Mutations in a minibinder against pyruvate synthase subunit PorC

The target is pyruvate synthase subunit PorC from Spirochaetota.

Target sequence: MIEKTVFYGFGGQGIISLGQIWAYCGMKEGLQVSFFPFYGAEKRGGIARANCIISSTDIASPNITCASSVVVMNQDSLAPAASVCASGGLLMVNSSLVADSEIKAVCDTEKKTSGNIFKIVAIPATEMAAKLGNAKIANMVMLGAAARYTGALILDSVQTILESFFPPSKHAFIPLNVEAIRAGVSLGHL

Starting minibinder: DEDDLFPELFPLFDAFDEQFALQFQFMVEFFKRKKKNKKSIEKMMNAYKKEFEKQLLEQMEGFDDEEQEKIMKKFEKIFSKFKKIVMKLAQ

In silico complex, binder last:
Amino acid sequence: MIEKTVFYGFGGQGIISLGQIWAYCGMKEGLQVSFFPFYGAEKRGGIARANCIISSTDIASPNITCASSVVVMNQDSLAPAASVCASGGLLMVNSSLVADSEIKAVCDTEKKTSGNIFKIVAIPATEMAAKLGNAKIANMVMLGAAARYTGALILDSVQTILESFFPPSKHAFIPLNVEAIRAGVSLGHL
Amino acid sequence: DEDDLFPELFPLFDAFDEQFALQFQFMVEFFKRKKKNKKSIEKMMNAYKKEFEKQLLEQMEGFDDEEQEKIMKKFEKIFSKFKKIVMKLAQ
């Protein structure tokens, strides 16, 4: 098994934390893991990226030129996400911040220019997080969605990883983050 | 031990160097858990170094040549210390 996942969004959307938590969960699940962040600089329009590779075999480089799955948190990230996503790859889009017409337009462009066809999942992650009490945990909804739709991780250690990330004074917020993750894991449940 | 050496690297960084400190911490934790031979670790370290250098050059766009050289020399020194720490984790 190998899963190459790229996370895209604005720096303020917790993309680096999302990639870190994903990667640390992979370590705890006994897998080979690579993590490499690209922090949102003004020169990149504030877009952050995290490369995560989860594998049953050794990983030679953190670089990803052709991702099996991509998480997209906002409109500005959609085009670069589509250009890094492999044909037949999974594109998980925060539909709270990206209109369906824009998703279709990017997919139509990639099909015309490269022949690439993606598996699209539209997740209203910001709305889901807001309903739980805090729109800022949309990244945790998308973490759960990544597990649900890639099957790469089960996230059984995620509470322990969150306890390492949060200072003790903020541990009271961990249950809400876990709830957001579980909401993402439960997507497409009929 | 290795965790004590890692905090000693942080005073050499400014605001964007905190990003690299988190990456270094992840790599130390990974290599602690996944014992690898010296050749494999060195190959992975070189790949990570290349990506760090790309990020630094991008963020220094618009700096004068003297400033860029000073920052790159700091990075080389810090990465060399980090490499020594990680190479001790070789099988």
């Amino acid at each position: 098994m190998i899963e190459k996942t790229v996370f895209y969004g604005f720096g303020g959307q917790g993309i680096i934390s999302l990639g870190q938590i994903w990667a640390y969960c992979g370590m705890k699940e006994g897998l080979q893991v690579s993590f490499f962040p690209f922090y949102g600089a003004e020169k990149r329009g504030g877009i952050a990226r995290a490369n995560c590779i989860i594998s049953s075999t050794d990983i030679a480089s953190p670089n990803i030129t052709c991702a099996s799955s991509v998480v997209v948190m906002n409109q500005d990230s959609l085009a670069p996400a589509a250009s890094v996503c492999a044909s037949g790859g999974l594109l998980m889009v925060n539909s709270s911040l990206v209109a369906d017409s824009e998703i279709k337009a990017v997919c139509d462009t990639e099909k015309k220019t490269s022949g690439n066809i993606f598996k699209i999942v539209a997740i209203p992650a910001t709305e889901m997080a807001a309903k739980l009490g805090n729109a800022k945990i949309a990244n945790m909804v998308m973490l759960g969605a990544a597990a649900r739709y890639t099957g790469a991780l089960i996230l059984d250690s995620v509470q322990t990883i969150l306890e390492s990330f949060f200072p003790p004074s903020k541990h009271a917020f961990i249950p809400l983050n876990v709830e957001a993750i579980r909401a993402g894991v439960s997507l497409g449940h009929l | 031990d290795e965790d004590d050496l890692f905090p000693e690297l942080f005073p050499l960084f400014d605001a964007f160097d905190e990003q690299f400190a988190l990456q270094f911490q992840f790599m130390v934790e990974f290599f602690k858990r996944k014992k690898k031979n010296k050749k494999s670790i060195e190959k992975m370290m070189n790949a990570y170094k290349k990506e760090f250098e790309k990020q630094l050059l991008e963020q220094m766009e618009g700096f004068d040549d003297e400033e860029q050289e000073k920052i790159m020399k700091k990075f080389e020194k810090i990465f060399s210390k980090f490499k020594k720490i990680v190479m001790k984790l070789a099988q």

Every structure and every effect on binding described here comes from computation, not experiment.

The R33L/E51D mutant is predicted to perform far worse than the starting design, which remains the current lead. Binder R33 lies against target M27, near the like charge of K28, and binder E51 rests on target F36. The shorter aspartate may fail to reach that ring, but the mutant cannot be placed reliably and neither mutation is isolated.

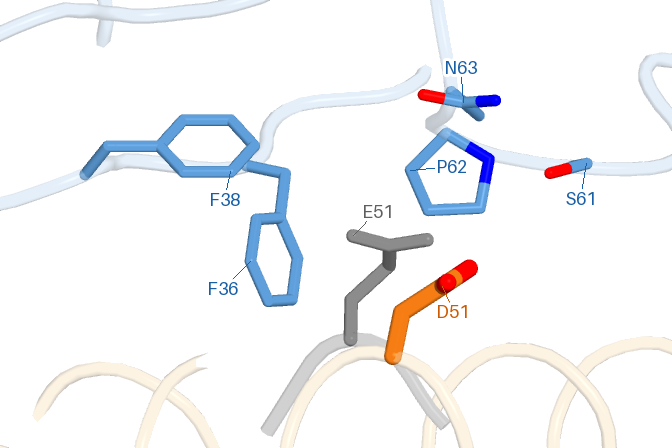
E51D overlaid on the earlier pose, with the old side chain gray, the new one orange and target F36, P62 and N63 blue. Only one of the repeated predictions is pictured each time, with dashes for its possible hydrogen bonds; some don't hold up in repeat predictions, and the text doesn't count them.

Following F26I/E58Y, predicted binding is reduced. In the binder's first helix, F26 touches target A23, Y24, M27, V33, S34 and F35, whereas isoleucine reaches only Y24 and F35. In the second helix, Y58 lies against target R44 but lacks the glutamate's salt bridge to it, and a backbone hydrogen bond to target K43 disappears. Either mutation could explain the decline.

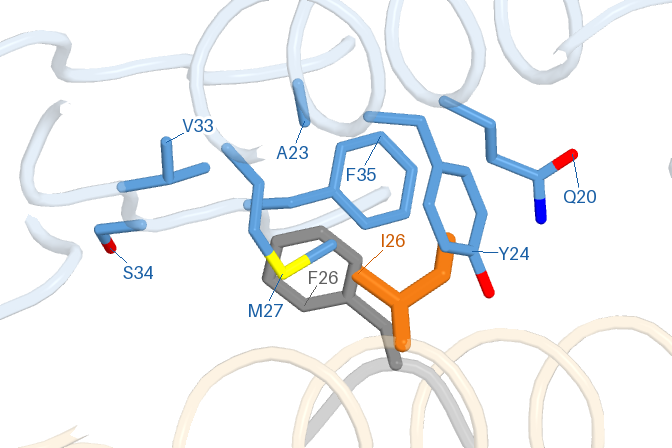
F26I beside target A23, Y24, M27 and F35.

With Y48R/F52S, computed affinity decreases sharply relative to the current lead. Both original rings project from the second helix onto target F36, and Y48 also meets target P62. A charged chain and a small polar one probably cover this nonpolar patch poorly, although no dependable model of the complex emerges.

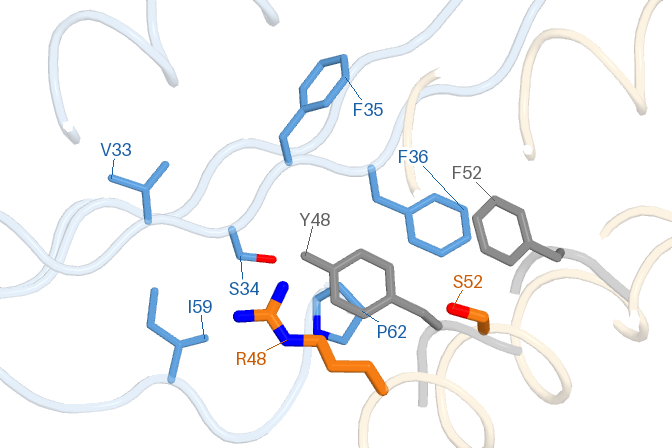
Y48R and F52S near target F35, F36 and P62.

In the K43A/A47E/Q55I mutant, modelled recognition of the target is poorer. Binder K43 only grazes target A60, A47 sits against target S61, and Q55 contacts target F36 and F38 while hydrogen bonding to the P37 backbone. Isoleucine cannot supply that bond, and glutamate may crowd S61, but the mutant's position is too uncertain to confirm either effect.

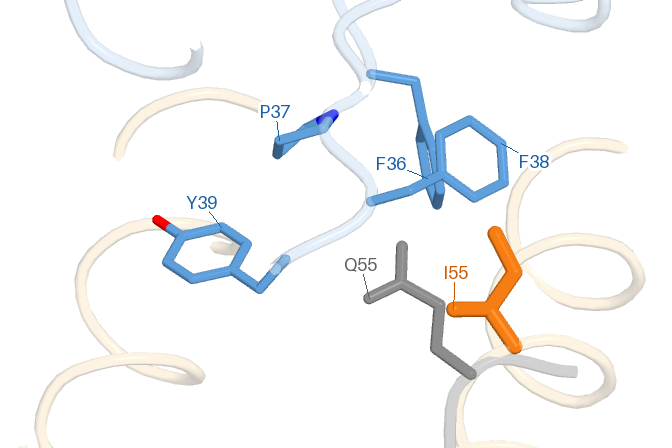
Q55I overlaid on the earlier pose, with target F36, P37 and F38.

After A47S/Y48F, the binder is expected to bind more loosely. The mutations add a hydroxyl beside target S61 and remove one from the ring that meets target F36 and P62. These are small chemical changes, and without a trustworthy bound structure the contacts do not explain their cost.

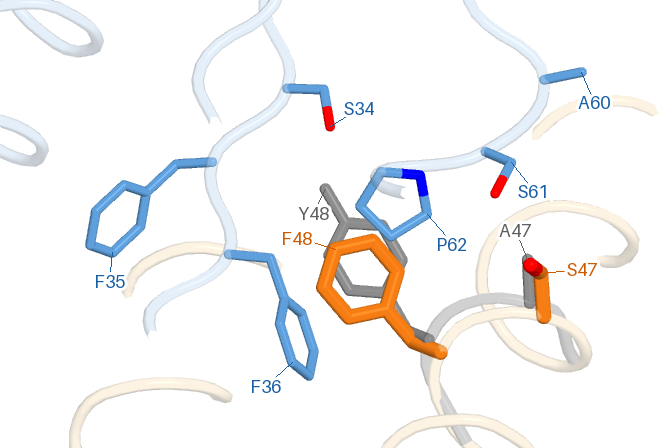
Y48F and A47S overlaid on the earlier pose, with target F36, S61 and P62.

The Q23F/M44F/Q55V form is predicted to perform worse than the current lead. Binder Q23 rests on target F36 and P37, while M44 brushes target I59 and A60. Rigid rings may fit these sites poorly, and valine, like isoleucine, cannot reproduce the Q55 hydrogen bond. The binding geometry is unresolved, so both explanations are tentative.

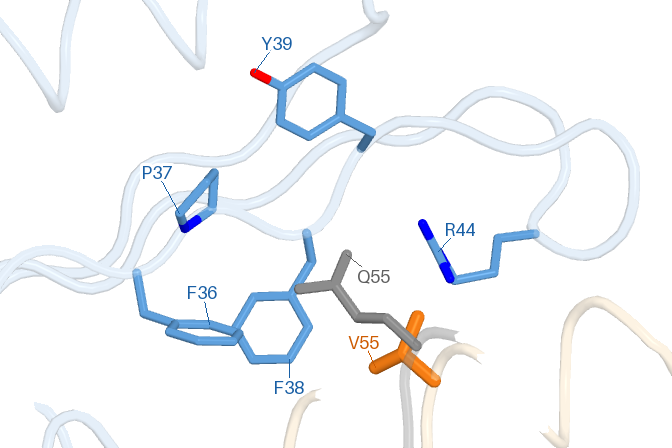
Q55V overlaid on the earlier pose, with target F36, P37 and F38.

Following F26Y/E29D/Y48E, computed binding is greatly reduced. The mutations add a hydroxyl to the closely surrounded binder F26, shorten the acid lying on target Y24, and replace the ring on target F36 and P62 with a charge. No reliable placement results, but the large loss resembles that of Y48R/F52S, which also removes the ring at position 48.

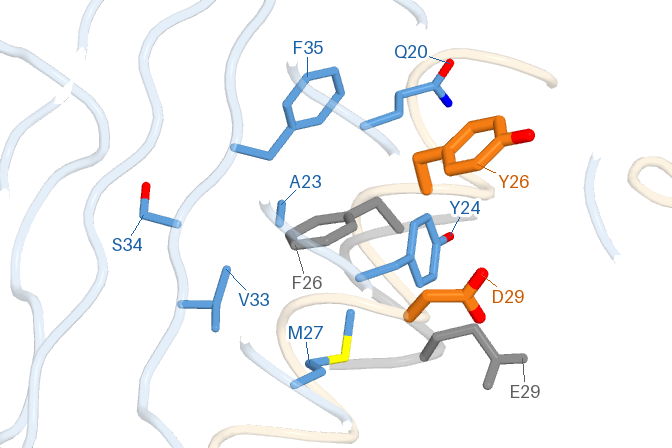
F26Y and E29D overlaid on the earlier pose, with target Y24, M27 and F35.

With F30D/E61I, predicted affinity decreases. Binder F30 covers target M27, Q32 and V33, whereas aspartate gives up this packing and sits near target D58, which probably repels it. In the binder's loop, I61 loses the salt bridge and backbone hydrogen bond that E61 makes to target K43. Binder A47 also leaves target S61.

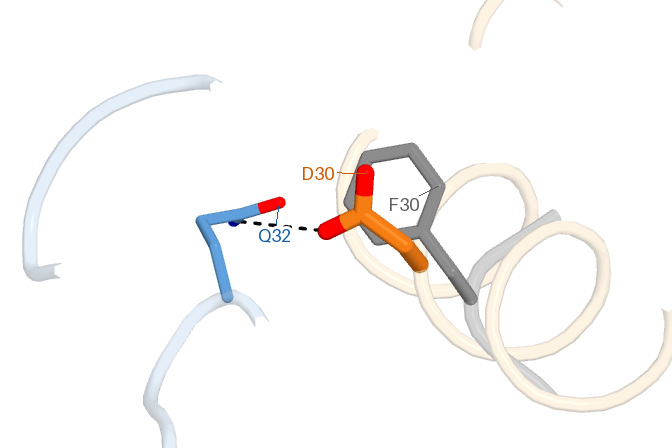
F30D near target Q32, with the old binder overlaid on the new pose.

In the L22Y/A47L/E51W mutant, modelled recognition is much poorer. Binder L22 skims target Q20 and Y39, while A47 and E51 already touch target S61 and F36, respectively. Every replacement is larger, so crowding is plausible, though the model does not settle on a bound arrangement.

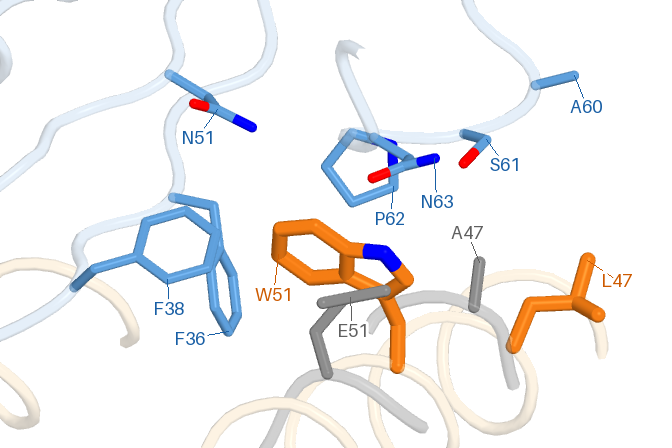
E51W and A47L near target F36, S61 and P62.

After Q23D/R33N/M44L, the binder is expected to bind more tightly, and this mutant becomes the current lead. Position 23 leaves target F36 and P37 to pack against and hydrogen bond with Y39, whose hydroxyl suits a carboxylate. N33 loses contact with target M27 but removes a positive charge near K28, and L44 settles onto target I59 and S61. The binder also shifts, bringing F26 to target Q20 and F165, and F30 to target A23. The gain cannot be assigned to any single mutation.

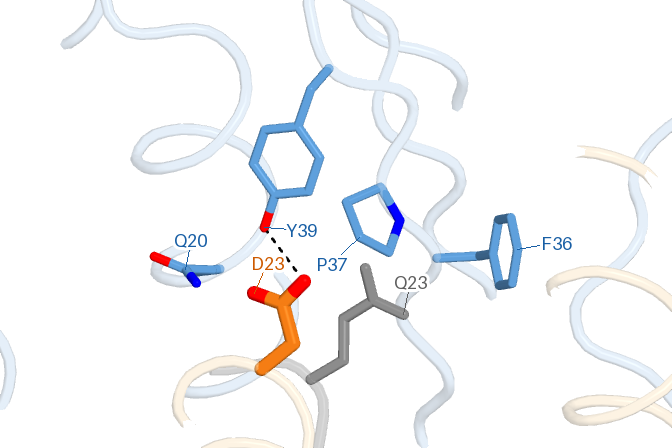
Q23D among target Q20, F36, P37 and Y39.

The L44Y/Q55R/F63I form is predicted to perform far worse than the current lead. Binder Y44 adds a hydrogen bond to target S34, R55 keeps the bond to the target P37 backbone, and I63 loses only a glancing contact with target K43. These local contacts do not explain the drop. It may reflect a shift of the binder, which removes the packing of D23, F26 and F30 on target Y39, F165 and A23, respectively.

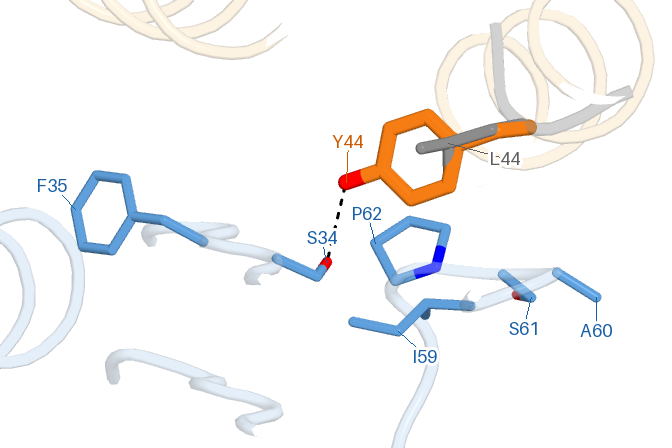
L44Y beside target S34, I59, S61 and P62.

Following E29P/K34T, computed binding is enhanced, and both mutations pass into the current lead. Binder E29 hardly reaches target Y24 and M27, whereas proline sits against M27. T34 gives up the lysine's hydrogen bond to target Q32. Proline's nonpolar ring may suit methionine, and its cost to the helix may be limited so near the end, but its contribution is not isolated.

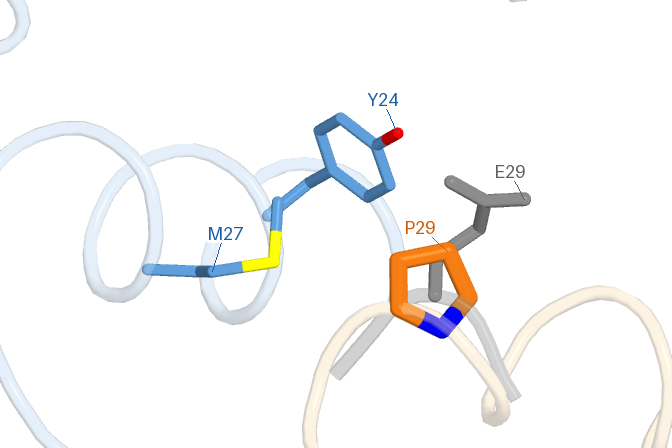
E29P beside target Y24 and M27.

With F20L/Q59L, predicted affinity increases, making this mutant the current lead. Neither original residue holds a steady contact, but binder L20 now meets target Y39 and L59 meets target R44. Binder Q55 also gains packing and a hydrogen bond with R44, and F30 replaces F26 on target F35. Fuller coverage of Y39 and R44 probably outweighs the lost hydrogen bond from binder Q19 to Y39.

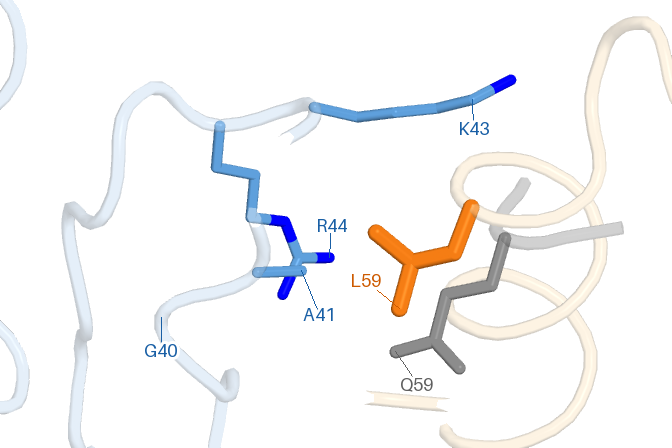
Q59L near target K43 and R44.

In the E2V/L12Q/Y48S mutant, modelled recognition is much poorer. Binder Y48 hydrogen bonds to the target F35 backbone and covers F36 and P62, which serine scarcely reaches. V2 loses the glutamate's contact with target F173, while position 12 has no steady contact in either form. The binder shifts, and its D4, L5 and F6 lose contacts with target K170, F173 and G14. Both the missing ring and the disturbed N-terminal loop may contribute.

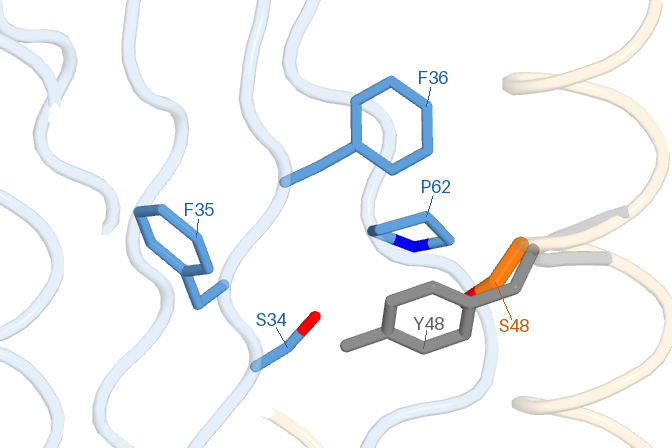
Y48S beside target F35, F36 and P62.

After F30L/Q55L, the binder is expected to bind far more loosely. In the current lead, F30 spans target A23, Y24, M27, V33 and F35, and Q55 hydrogen bonds to target R44 and the backbone of P37 and Y39. Leucine offers neither a broad ring nor a polar tip, so both sites probably suffer, although the mutant's placement is uncertain.

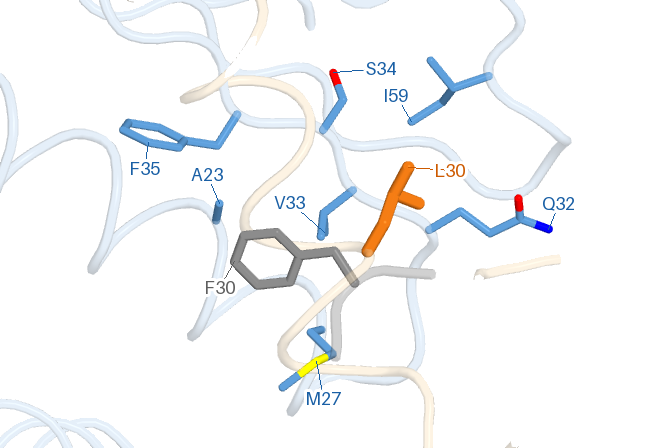
F30L overlaid on the earlier pose, with target A23, M27, V33 and F35.

The K36R/E58H form is predicted to perform on a par with the current lead and is not carried forward. Binder R36 keeps the lysine's contact with target D58, adding a salt bridge to it and a hydrogen bond to the I59 backbone. Binder H58 loses the salt bridge to target R44, and Q55 and L59 also release that arginine. The gains and losses appear to cancel.

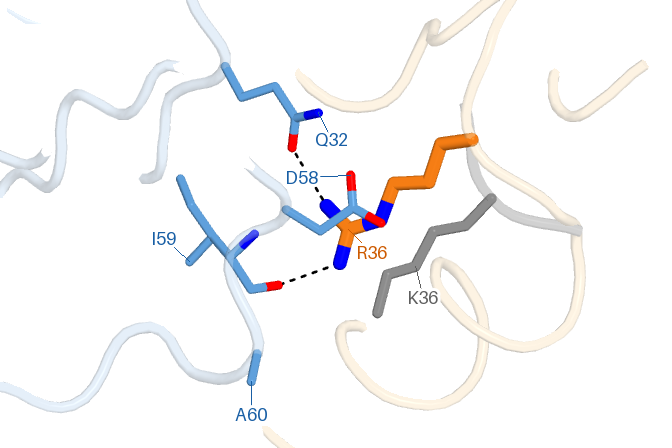
K36R near target Q32, D58 and I59.

The best design carries F20L/Q23D/E29P/R33N/K34T/M44L/Q59L and is predicted to bind far better than the starting minibinder.

Final sequence: DEDDLFPELFPLFDAFDEQLALDFQFMVPFFKNTKKNKKSIEKLMNAYKKEFEKQLLELMEGFDDEEQEKIMKKFEKIFSKFKKIVMKLAQ

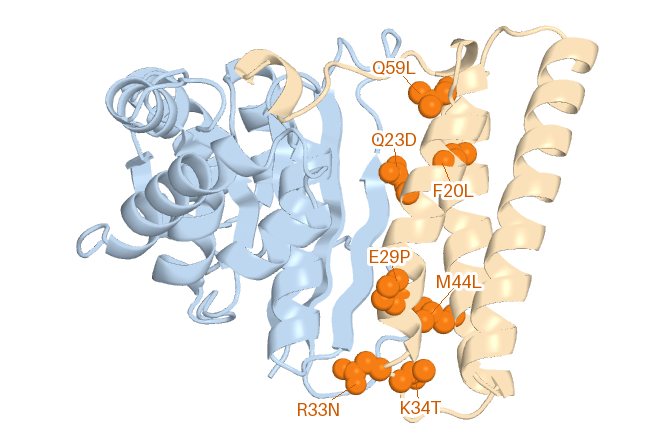
The final complex, with the target pale blue, the binder pale orange and side chains that differ from the start as orange spheres.

The predictions favor aromatic side chains on two largely nonpolar patches of PorC. Binder F26 and F30 together cover target Q20, A23, Y24, M27, V33 and F35, while binder Y48 and F52 cover target F36, P37 and P62. Tyrosine at 48 and glutamine at 55 also hydrogen bond to the target backbone. Every mutant that replaces one of these five binder residues fares worse, although each carries more than one mutation.

Around this core, the predictions favor D23 and L20 at target Y39, E58 and L59 at target R44, P29 at target M27, and a small A47 with L44 at target S61. The binder's N-terminal loop extends the modelled interface, with F6 against target M140 and F166 and D3 paired with target K136. The changes to avoid, on the same computed evidence, are shrinking or charging the aromatic positions, placing an acid near target D58, making binder position 55 purely aliphatic, and introducing a ring at 44 or bulk at 47.